A glutamate sits on one helix of our target, with an arginine a turn away on either side and a patch of hydrophobic side chains close by. The protein is PqqD from Actinomycetes, or coenzyme PQQ synthesis protein D, and our binder is a nanobody.

Here is the target sequence: MDAHALATTYRVPSNIAWIDGADFGMREELYLTALPSGQTVLLEDTGRLIWLVAMEGGEVLERVAEVVGLPLAAIESDVTRFLAEVTTRGLLAGSLTLPRSD

And here is the starting nanobody: QVQLVETGGGLVQAGGSLRLSCVASGGTSSIYAMGWFRQAPGKERDFVAGIYLSFGRIYYQDSVKGRFTISRDNAKNTVYLQMNSLKPEDTAVYYCKADTEYVKDPDNDGGVWGRGTLVTVSS

Modelled complex:
């Protein structure tokens, strides 16, 4: 059998601060700020959901599918594209790890 | 680049109905949300309704909830706005918008806009 596949897990870099408006009874918008620059970006709806799931660690694709109640095929493209965008911008940091058993 | 074309605007009496269509072309696989905004003369462009394509969530401005319905076709490159029980206050140019970036600048909404379609509701 082929070599074991590695999976990517994610964490929030130590220089990223964030506030979720939902925690304060406000609109469901995530504001992320890079320190020390203070540059701020906004995530809403789909991006907010994927980011919140990703920061918890584990298998992001499967966990997002579970949270939204959709099959993996229906969400895979958006999840992959979102994760690529936020890692490129330094809003999440990816690490290779052994995949969880299914 | 994504391009949007709105159709379906026109003149209608109060209480009537119209159905707007927005067809997206070019780069449409990058679109994650589509929606409708409107701008009455002398006013700012206001959100009307939106749909997030991957997860199917739908949002309405309070003033149109129950009267307007946003929907999409199975190809996910066309959205509709069914407008019922129209009021003179609904008179505006209606714009379709597509969002192609998940990470937004809070001061610059971005996205792609159509040219708009005029809806006039007479009393």
């Amino acid at each position: 059998m082929d070599a074991h596949a590695l999976a990517t897990t994610y964490r929030v870099p130590s220089n990223i601060a964030w506030i979720d408006g939902a925690d304060f009874g406000m609109r469901e918008e995530l504001y992320l700020t890079a320190l020390p620059s203070g540059q701020t970006v906004l995530l809403e709806d789909t991006g907010r959901l994927i980011w919140l799931v990703a920061m918890e660690g584990g298998e992001v694709l499967e966990r997002v599918a579970e949270v939204v109640g959709l099959p993996l095929a229906a969400i895979e493209s958006d999840v992959t594209r979102f994760l690529a965008e936020v890692t490129t911008r330094g809003l999440l940091a990816g690490s290779l790890t052994l995949p969880r058993s299914d | 680049q994504v391009q949007l074309v709105e159709t379906g605007g026109g003149l209608v009496q109060a209480g009537g109905s119209l159905r707007l269509s927005c067809v997206a072309s070019g780069g449409t696989s990058s679109i994650y949300a589509m929606g409708w905004f409107r701008q009455a003369p002398g006013k700012e462009r206001d959100f009307v309704a939106g749909i997030y394509l991957s997860f199917g969530r739908i949002y309405y401005q309070d003033s149109v909830k129950g009267r307007f319905t946003i929907s999409r076709d199975n190809a996910k490159n066309t959205v509709y706005l069914q407008m019922n029980s129209l009021k003179p206050e609904d008179t505006a140019v209606y714009y379709c918008k597509a969002d192609t970036e998940y990470v937004k600048d809070p001061d610059n909404d971005g996205g792609v806009w159509g040219r708009g379609t005029l809806v006039t509701v007479s009393s």

Each chain is numbered sequentially, without an antibody numbering scheme, which makes that target glutamate Glu85 and its neighbours Arg81 and Arg89. All the structures and binding outcomes we discuss come from computer prediction, and none has been measured.

The site spans the target's strand from Gln39 to Glu44 and the adjoining helices. The nanobody's CDR3 lies between that strand and Glu85, CDR2 reaches the region around target Asp45 and Asp78, and CDR1 touches target Arg81. A script chooses the replacements, always in the nanobody, and makes them in the parent sequence, meaning the best one so far.

We begin with Lys104Met, in CDR3. The lysine pairs its backbone with target Leu42, while its side chain lies against target Glu44 and forms a salt bridge. Swap in methionine and the nanobody ends up a far weaker predicted binder, with no dependable placement on the target. Methionine is long and flexible like lysine, and has the same backbone, so the missing positive charge is the likely cause.

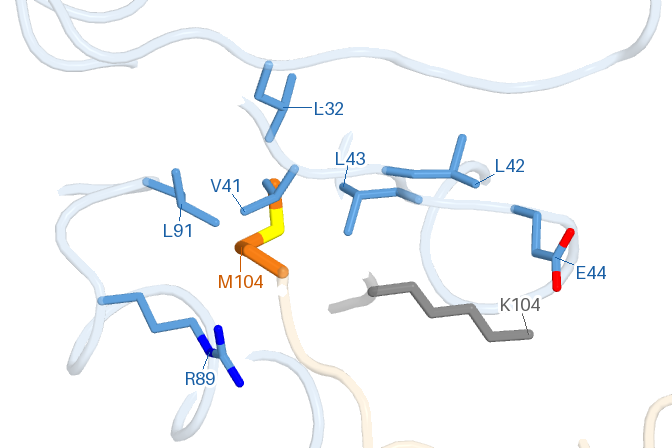
Lys104Met is laid onto the parent's pose near target Leu42 and Glu44, with the old side chain gray, the new one orange and target residues blue, as in the other close-ups. Throughout, dashed lines are the polar contacts of just the one model drawn; a bond that most other predictions lack is treated as absent in the text.

Next comes Tyr32Arg/Tyr52Arg. Tyr32, in CDR1, only grazes target Asp78 and Arg81, while Tyr52, in CDR2, hydrogen-bonds to target Glu44 and rests on Asp45. What this pair produces is much weaker predicted binding, and the complex is too uncertain to read. Arginine might seem a natural partner for these acids, but the tyrosines may supply a shape that it cannot. We cannot tell which replacement matters more.

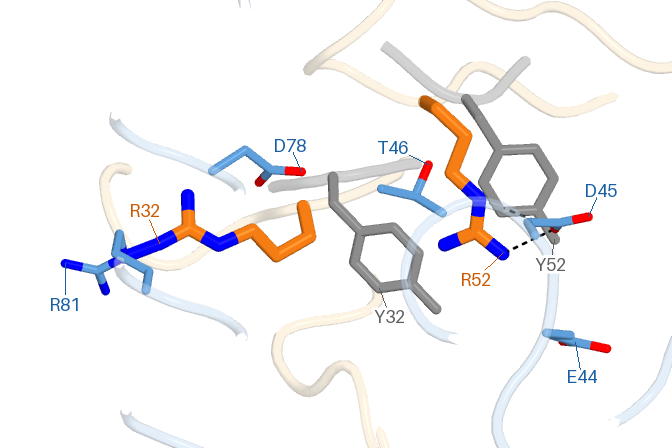
Tyr32Arg/Tyr52Arg is shown with target Glu44, Asp45, Asp78 and Arg81.

Now take Val103Glu. This CDR3 valine nestles among target Val41, Leu43, Leu91, Glu85 and Arg89, and its backbone hydrogen-bonds to Glu85. In terms of predicted binding, the replacement is a long step backward from the parent sequence. No reliable pose emerges, probably because a carboxylate is costly to bury among hydrophobic side chains, especially beside another acid.

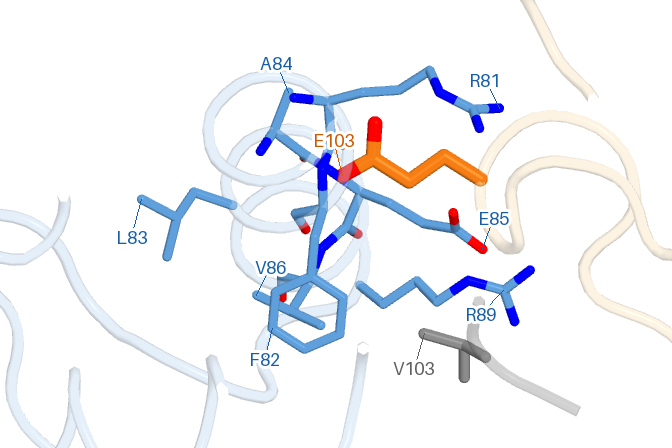
Val103Glu is overlaid on the parent's pose beside target Glu85, Val86 and Arg89.

Phe55Leu/Tyr102Ile changes two aromatic residues. Phe55, in CDR2, lies against target Thr46, Leu49, Val64, Val68 and Ile75. Tyr102, in CDR3, contacts target Thr46, Asp78, Arg81 and Phe82, with hydrogen bonds to Asp78 and Arg81 and one from its backbone to Glu85. With these replacements, predicted binding weakens and the pose becomes uncertain. Both new side chains are hydrophobic, so at least one position may also need the breadth of a ring.

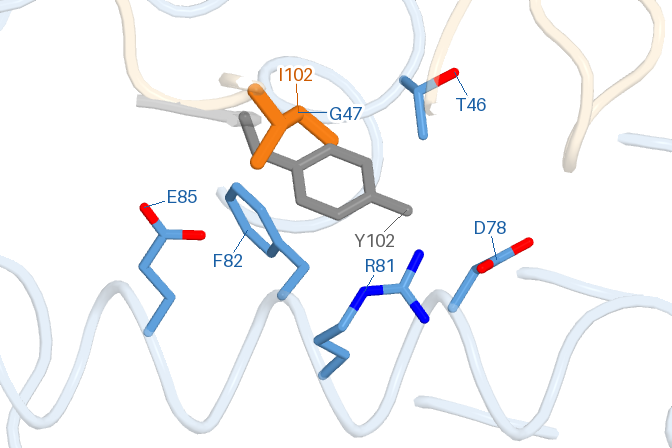
Tyr102Ile is shown among target Thr46, Asp78, Arg81, Phe82 and Glu85.

The Arg57Asn/Lys104Tyr design alters two salt-bridging residues: Arg57, in CDR2, pairs with target Asp45, and Lys104 with target Glu44. Toward the target, it is predicted to be by far the weaker binder, and it finds no settled position. Two positive charges leave an acidic stretch together, though the methionine result suggests that losing the lysine could be enough.

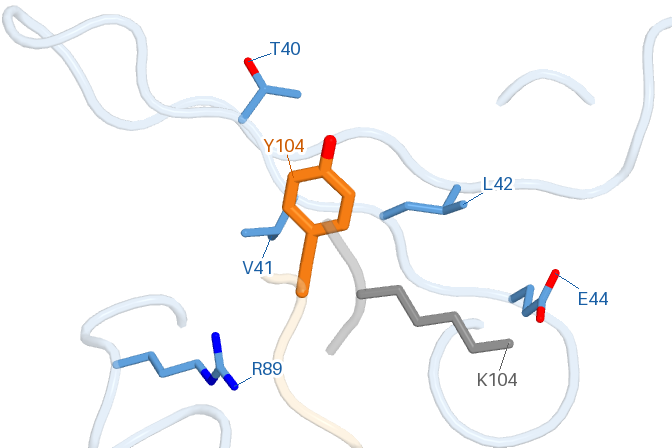
Lys104Tyr is placed on the parent's pose near target Val41, Leu42 and Glu44.

Consider Tyr52Arg/Phe55Asn, which changes the tyrosine beside target Glu44 and Asp45 and the phenylalanine on the hydrophobic patch around target Val64. The predicted verdict is a heavy loss, without a trustworthy complex. Small, polar asparagine seems poorly suited to that patch, but Tyr52Arg has already appeared in an unfavorable pair, so either could be responsible.

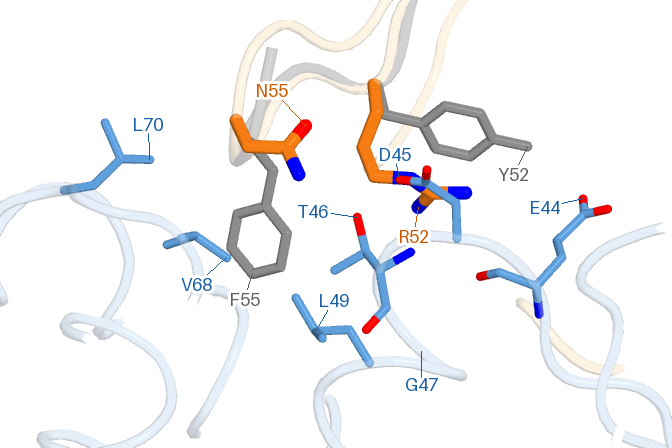
Tyr52Arg/Phe55Asn is superimposed on the parent's pose with target Glu44, Asp45, Leu49 and Val68.

In Ser54Asn/Lys104Tyr, the CDR2 serine being replaced touches and hydrogen-bonds to target Asp78, and the lysine is again the partner of target Glu44. Make both swaps and the nanobody is expected to bind far more weakly. Its position is unresolved, as in every design so far without Lys104, so we learn little about the asparagine itself.

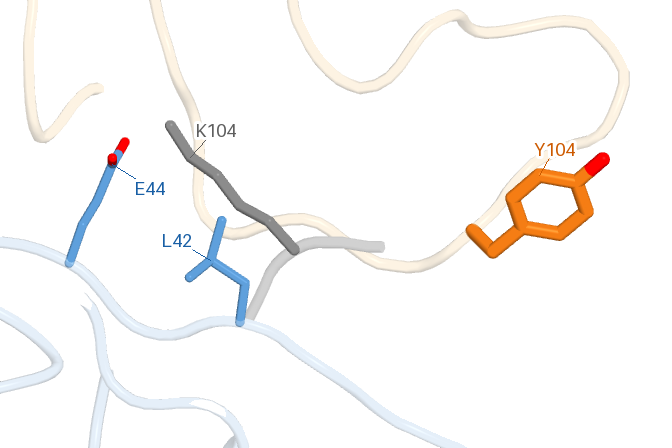
Lys104Tyr is laid onto the parent's pose beside target Leu42 and Glu44.

Glu101Arg reverses a charge in CDR3. The glutamate forms a salt bridge with target Arg89 but also sits near the like charge of target Glu85. What the reversal produces is tighter predicted binding, and this design becomes the parent sequence.

The new arginine has a like-charged neighbour of its own, target Arg89. Elsewhere, nanobody Tyr59, Tyr102 and Lys104 gain packing against target Asp45, Glu85 and Leu42 respectively, while Tyr102 loses Thr46, Val103 loses Arg89 and Pro106 loses Tyr31. Relieving repulsion at Glu85, which the CDR3 backbone grips, may be worth more than the old salt bridge.

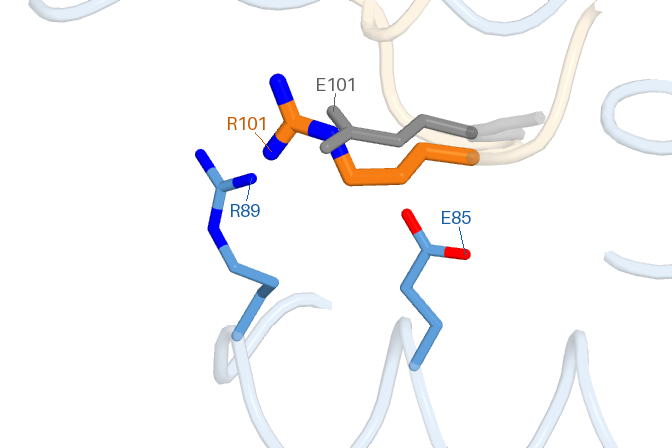
Glu101Arg is shown with target Glu85 and Arg89.

We turn to Ile31Phe/Ser54Arg. Ile31, in CDR1, just brushes target Arg81, and Ser54 now only skims target Leu70, Ala74 and Asp78. For predicted binding, the pair is a major step back from the parent sequence, and no clear docking arrangement remains. Both new side chains are larger, so crowding is plausible: a light contact need not mean spare room.

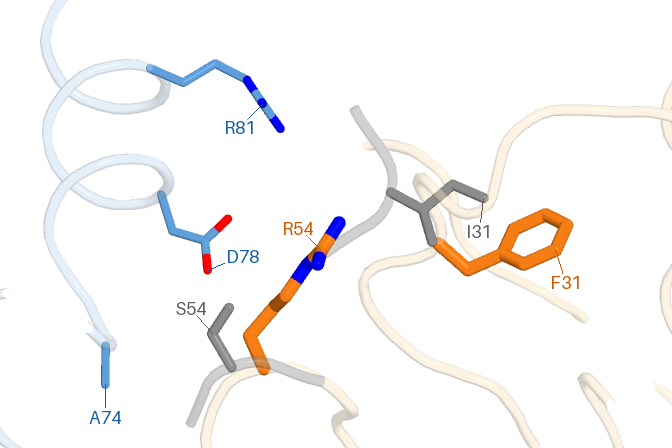
Ile31Phe/Ser54Arg is shown near target Ala74, Asp78 and Arg81.

Tyr102Glu/Pro106Gly lies wholly within CDR3. The tyrosine lies along target Asp78, Arg81, Phe82 and Glu85, hydrogen-bonding to all but Phe82, while the proline makes only glancing contact with target Thr40. With this pair, predicted binding weakens sharply, leaving no credible pose. Glutamate would put a negative charge between two target acids where a ring used to be, and glycine may also loosen the loop.

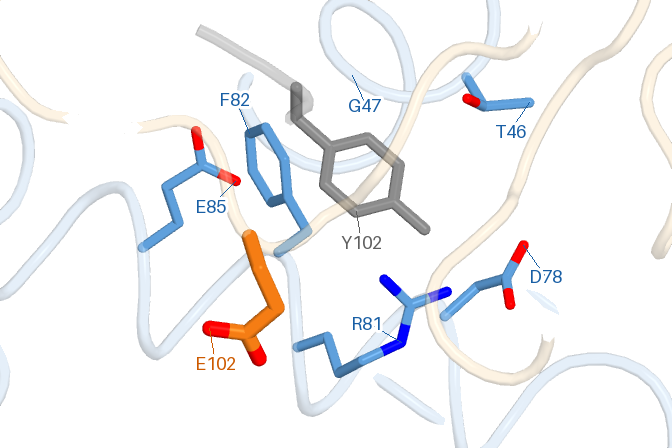
Tyr102Glu is overlaid on the parent's pose among target Asp78, Arg81, Phe82 and Glu85.

The Leu53Ile design changes a CDR2 residue with no lasting contact with the target. It is predicted to be a stronger binder than the parent sequence, and takes its place. The isoleucine makes no steady contact either. Nanobody Val103 regains target Arg89, while Tyr102 loses packing against target Arg81 and Glu85. These contacts do not explain the gain, although branching nearer the backbone might help shape the loop.

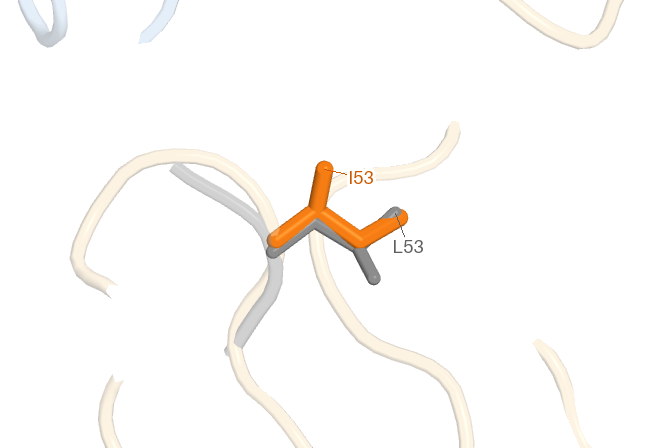
Leu53Ile is shown with no target residue close enough to draw.

Ser30Glu/Pro106Asp introduces two acids. Ser30, in CDR1, hydrogen-bonds through its backbone to target Arg81, and Pro106 lightly touches target Thr40. The computed verdict is a gain, so both replacements enter the parent sequence.

Glu30 keeps the backbone bond, and Asp106 has no persistent partner. Nanobody Tyr102 recovers its packing on target Glu85 but loses its hydrogen bond to Asp78, and Lys104 loses its side-chain packing with target Leu42. An acid near Arg81 could be favorable, but no salt bridge appears, and neither replacement can take the credit alone.

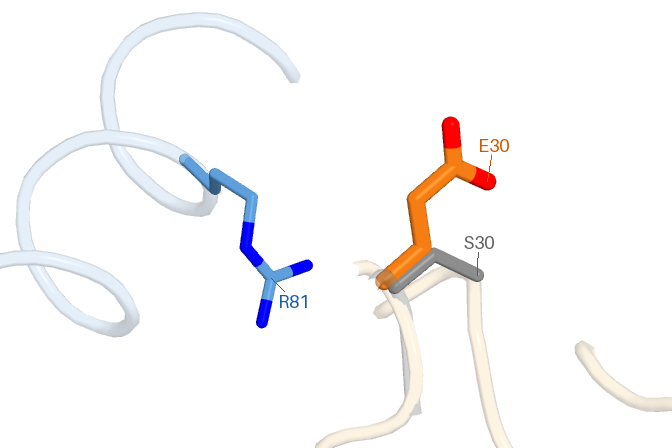
Ser30Glu is shown beside target Arg81.

Tyr52Phe removes a single hydroxyl from a ring that now rests on target Asp45 and Thr46. Swap it in and the nanobody ends up a weaker predicted binder. The phenylalanine keeps Asp45 but loses Thr46. Nanobody Tyr32, Phe47 and Phe55 pick up target Thr46, Arg27 and Leu49 respectively, and Phe55 leaves Asp78. The hydroxyl may help seat the ring on this polar surface, even though the parent shows no hydrogen bond from it.

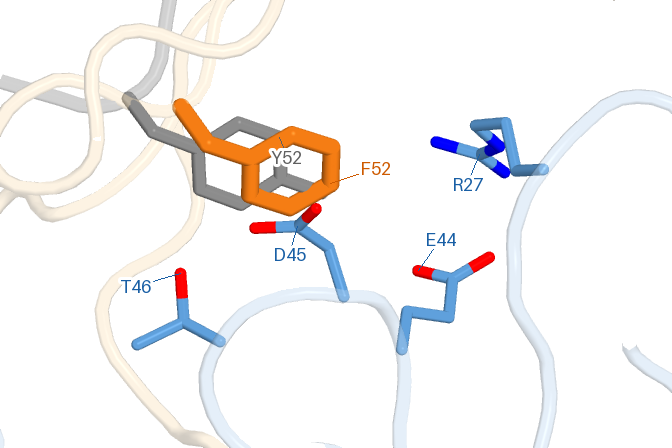
Tyr52Phe is shown with target Arg27, Glu44, Asp45 and Thr46.

Next is Tyr32Asp/Tyr52Arg. Tyr32 is at the very edge of contact with target Thr46 and Asp78, and Tyr52 lies on target Asp45 and Thr46. What this combination produces is far weaker predicted binding, with no definite pose. Arginine at 52 has now fared badly with three different companions, which makes it the likelier cause, though an aspartate near target Asp78 could add repulsion.

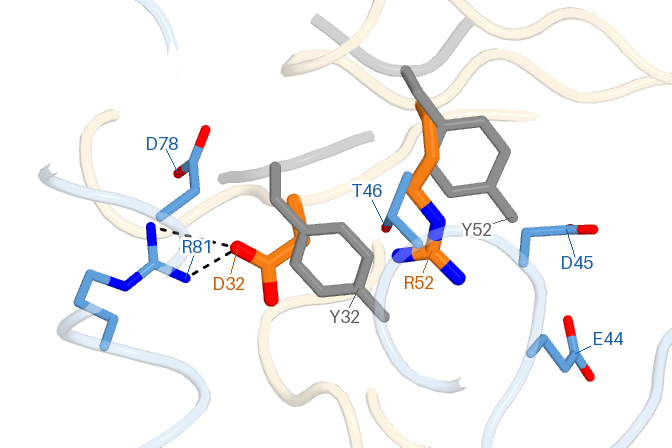
Tyr32Asp/Tyr52Arg is shown near target Asp45, Thr46 and Asp78.

Now we have Ser54Arg alone, replacing a serine that hydrogen-bonds to target Asp78 in this parent sequence. In terms of predicted binding, it is a step backward. The arginine does pack against Asp78 and form a salt bridge, but it also approaches the positive charge of target Arg81. Meanwhile nanobody Arg57 trades its salt bridge with target Asp45 for a backbone hydrogen bond, and Phe55 and Tyr59 gain target Leu49 and Arg27. The new ion pair apparently does not repay the repulsion and rearrangement.

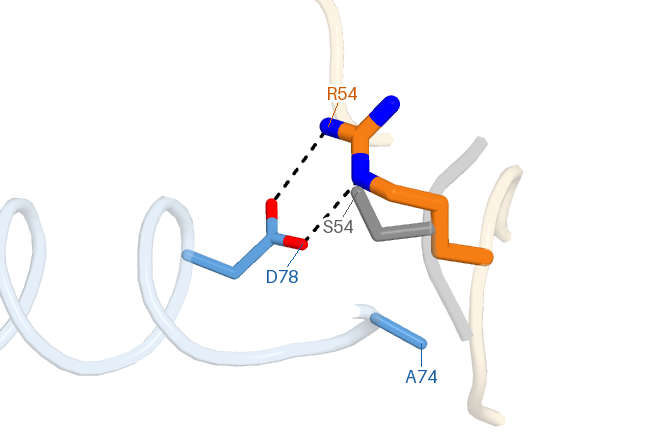
Ser54Arg is shown beside target Ala74 and Asp78.

Glu30Ser/Tyr102Phe restores the original serine and removes another hydroxyl. Glu30 makes the backbone bond to target Arg81, while Tyr102 packs against target Phe82 and Glu85 and bonds to Glu85 through its backbone. With this pair, predicted binding holds about steady, and the parent sequence stays.

Both backbone bonds survive, and the phenylalanine touches target Asp78 and Arg81 as well as Phe82 and Glu85. Nanobody Ser54 gains a hydrogen bond to the backbone of target Ala74, and Phe55 loses Asp78. Unless the two effects cancel, neither the acid at 30 nor the hydroxyl at 102 is essential.

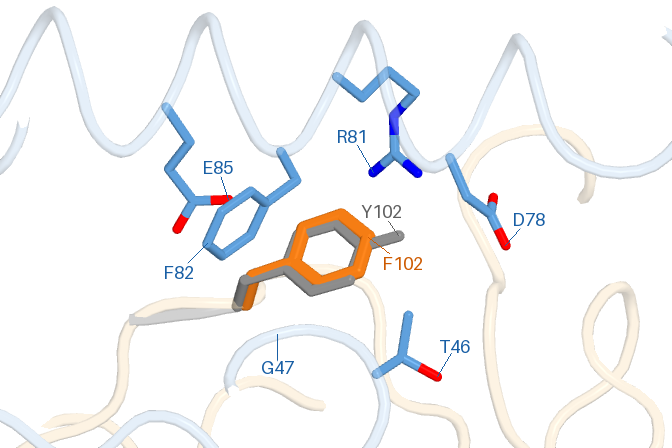
Tyr102Phe is shown among target Asp78, Arg81, Phe82 and Glu85.

The Arg57Asn/Val103Lys design replaces an arginine that now bridges target Glu28 and Asp45, along with the valine tucked against target Val41, Leu43 and Leu91. Compared with the parent sequence, it is a much weaker predicted binder and cannot be placed with confidence. Together with Val103Glu, this suggests that the pocket dislikes a long side chain of either charge, though the lost salt bridges may contribute.

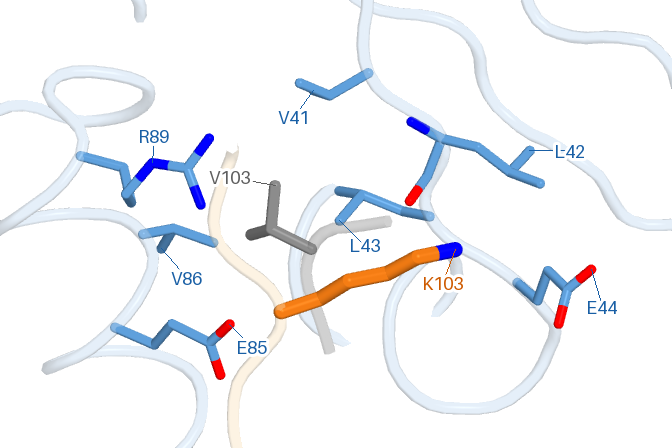
Val103Lys is laid onto the parent's pose among target Val41, Leu43, Glu85 and Arg89.

Arg57Gln changes only that arginine, the partner of target Glu28 and Asp45. The predicted verdict is roughly neutral, and we keep the parent sequence. Glutamine gives up both salt bridges but hydrogen-bonds to Asp45, which seems to suffice. That points toward the replacements at 103 and 104 as the main trouble in the Arg57Asn pairs, although the shorter asparagine is never tested alone.

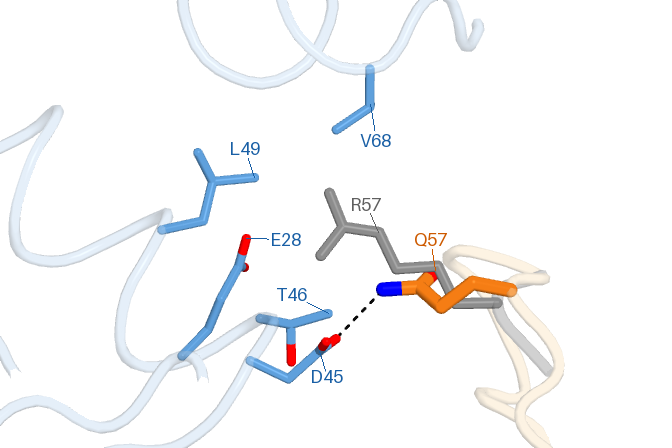
Arg57Gln is shown with target Glu28, Asp45 and Thr46.

Tyr52Ile puts a branched aliphatic side chain in place of the ring on target Asp45 and Thr46. Swap it in and the nanobody ends up with far weaker predicted binding. Isoleucine still touches both residues, but nanobody Phe55 loses target Ile50 and Tyr102 loses its packing on target Glu85. The tyrosine may therefore help position the other aromatic residues, and since phenylalanine costs less, both ring and hydroxyl seem to count.

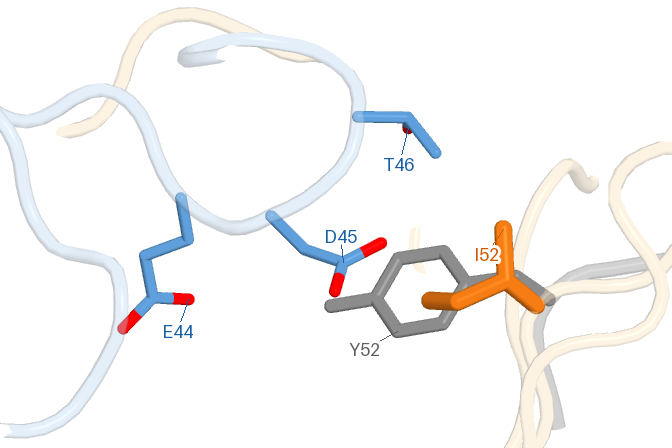
Tyr52Ile is shown with target Glu44, Asp45 and Thr46.

The best design overall carries Ser30Glu/Leu53Ile/Glu101Arg/Pro106Asp. It is predicted to bind far better than the starting nanobody, with a confidently modelled interface in which Arg101 now rests against target Glu85.

Here is its sequence: QVQLVETGGGLVQAGGSLRLSCVASGGTSEIYAMGWFRQAPGKERDFVAGIYISFGRIYYQDSVKGRFTISRDNAKNTVYLQMNSLKPEDTAVYYCKADTRYVKDDDNDGGVWGRGTLVTVSS

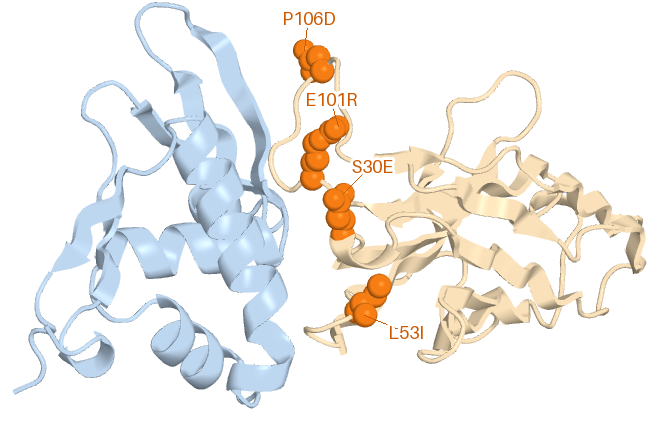
The whole final complex shows the target in pale blue and the nanobody in pale orange, with side chains that differ from the start as orange spheres.

So what does this target want from a binder? The predictions favor a CDR3 whose backbone bonds to target Leu42 and Glu85, with a compact hydrophobic residue at 103 and lysine at 104 facing target Glu44. Beside Glu85, they prefer arginine to glutamate at 101. At 102 they appear to favor an aromatic ring against target Phe82, with or without its hydroxyl.

In CDR2, they favor tyrosine at 52, a small residue such as serine at 54 beside target Asp78, and keeping phenylalanine at 55 on the hydrophobic patch, though that position is only changed in pairs. At 57, either arginine or glutamine can serve target Asp45. Isoleucine at 53 and the pair of acids at 30 and 106 improve predicted binding for reasons the contacts leave open.

The things to avoid, by these predictions, are charge in the pocket at 103, losing the lysine at 104, losing the tyrosine at 52, and adding arginine at 52 or 54 simply because a target acid lies nearby.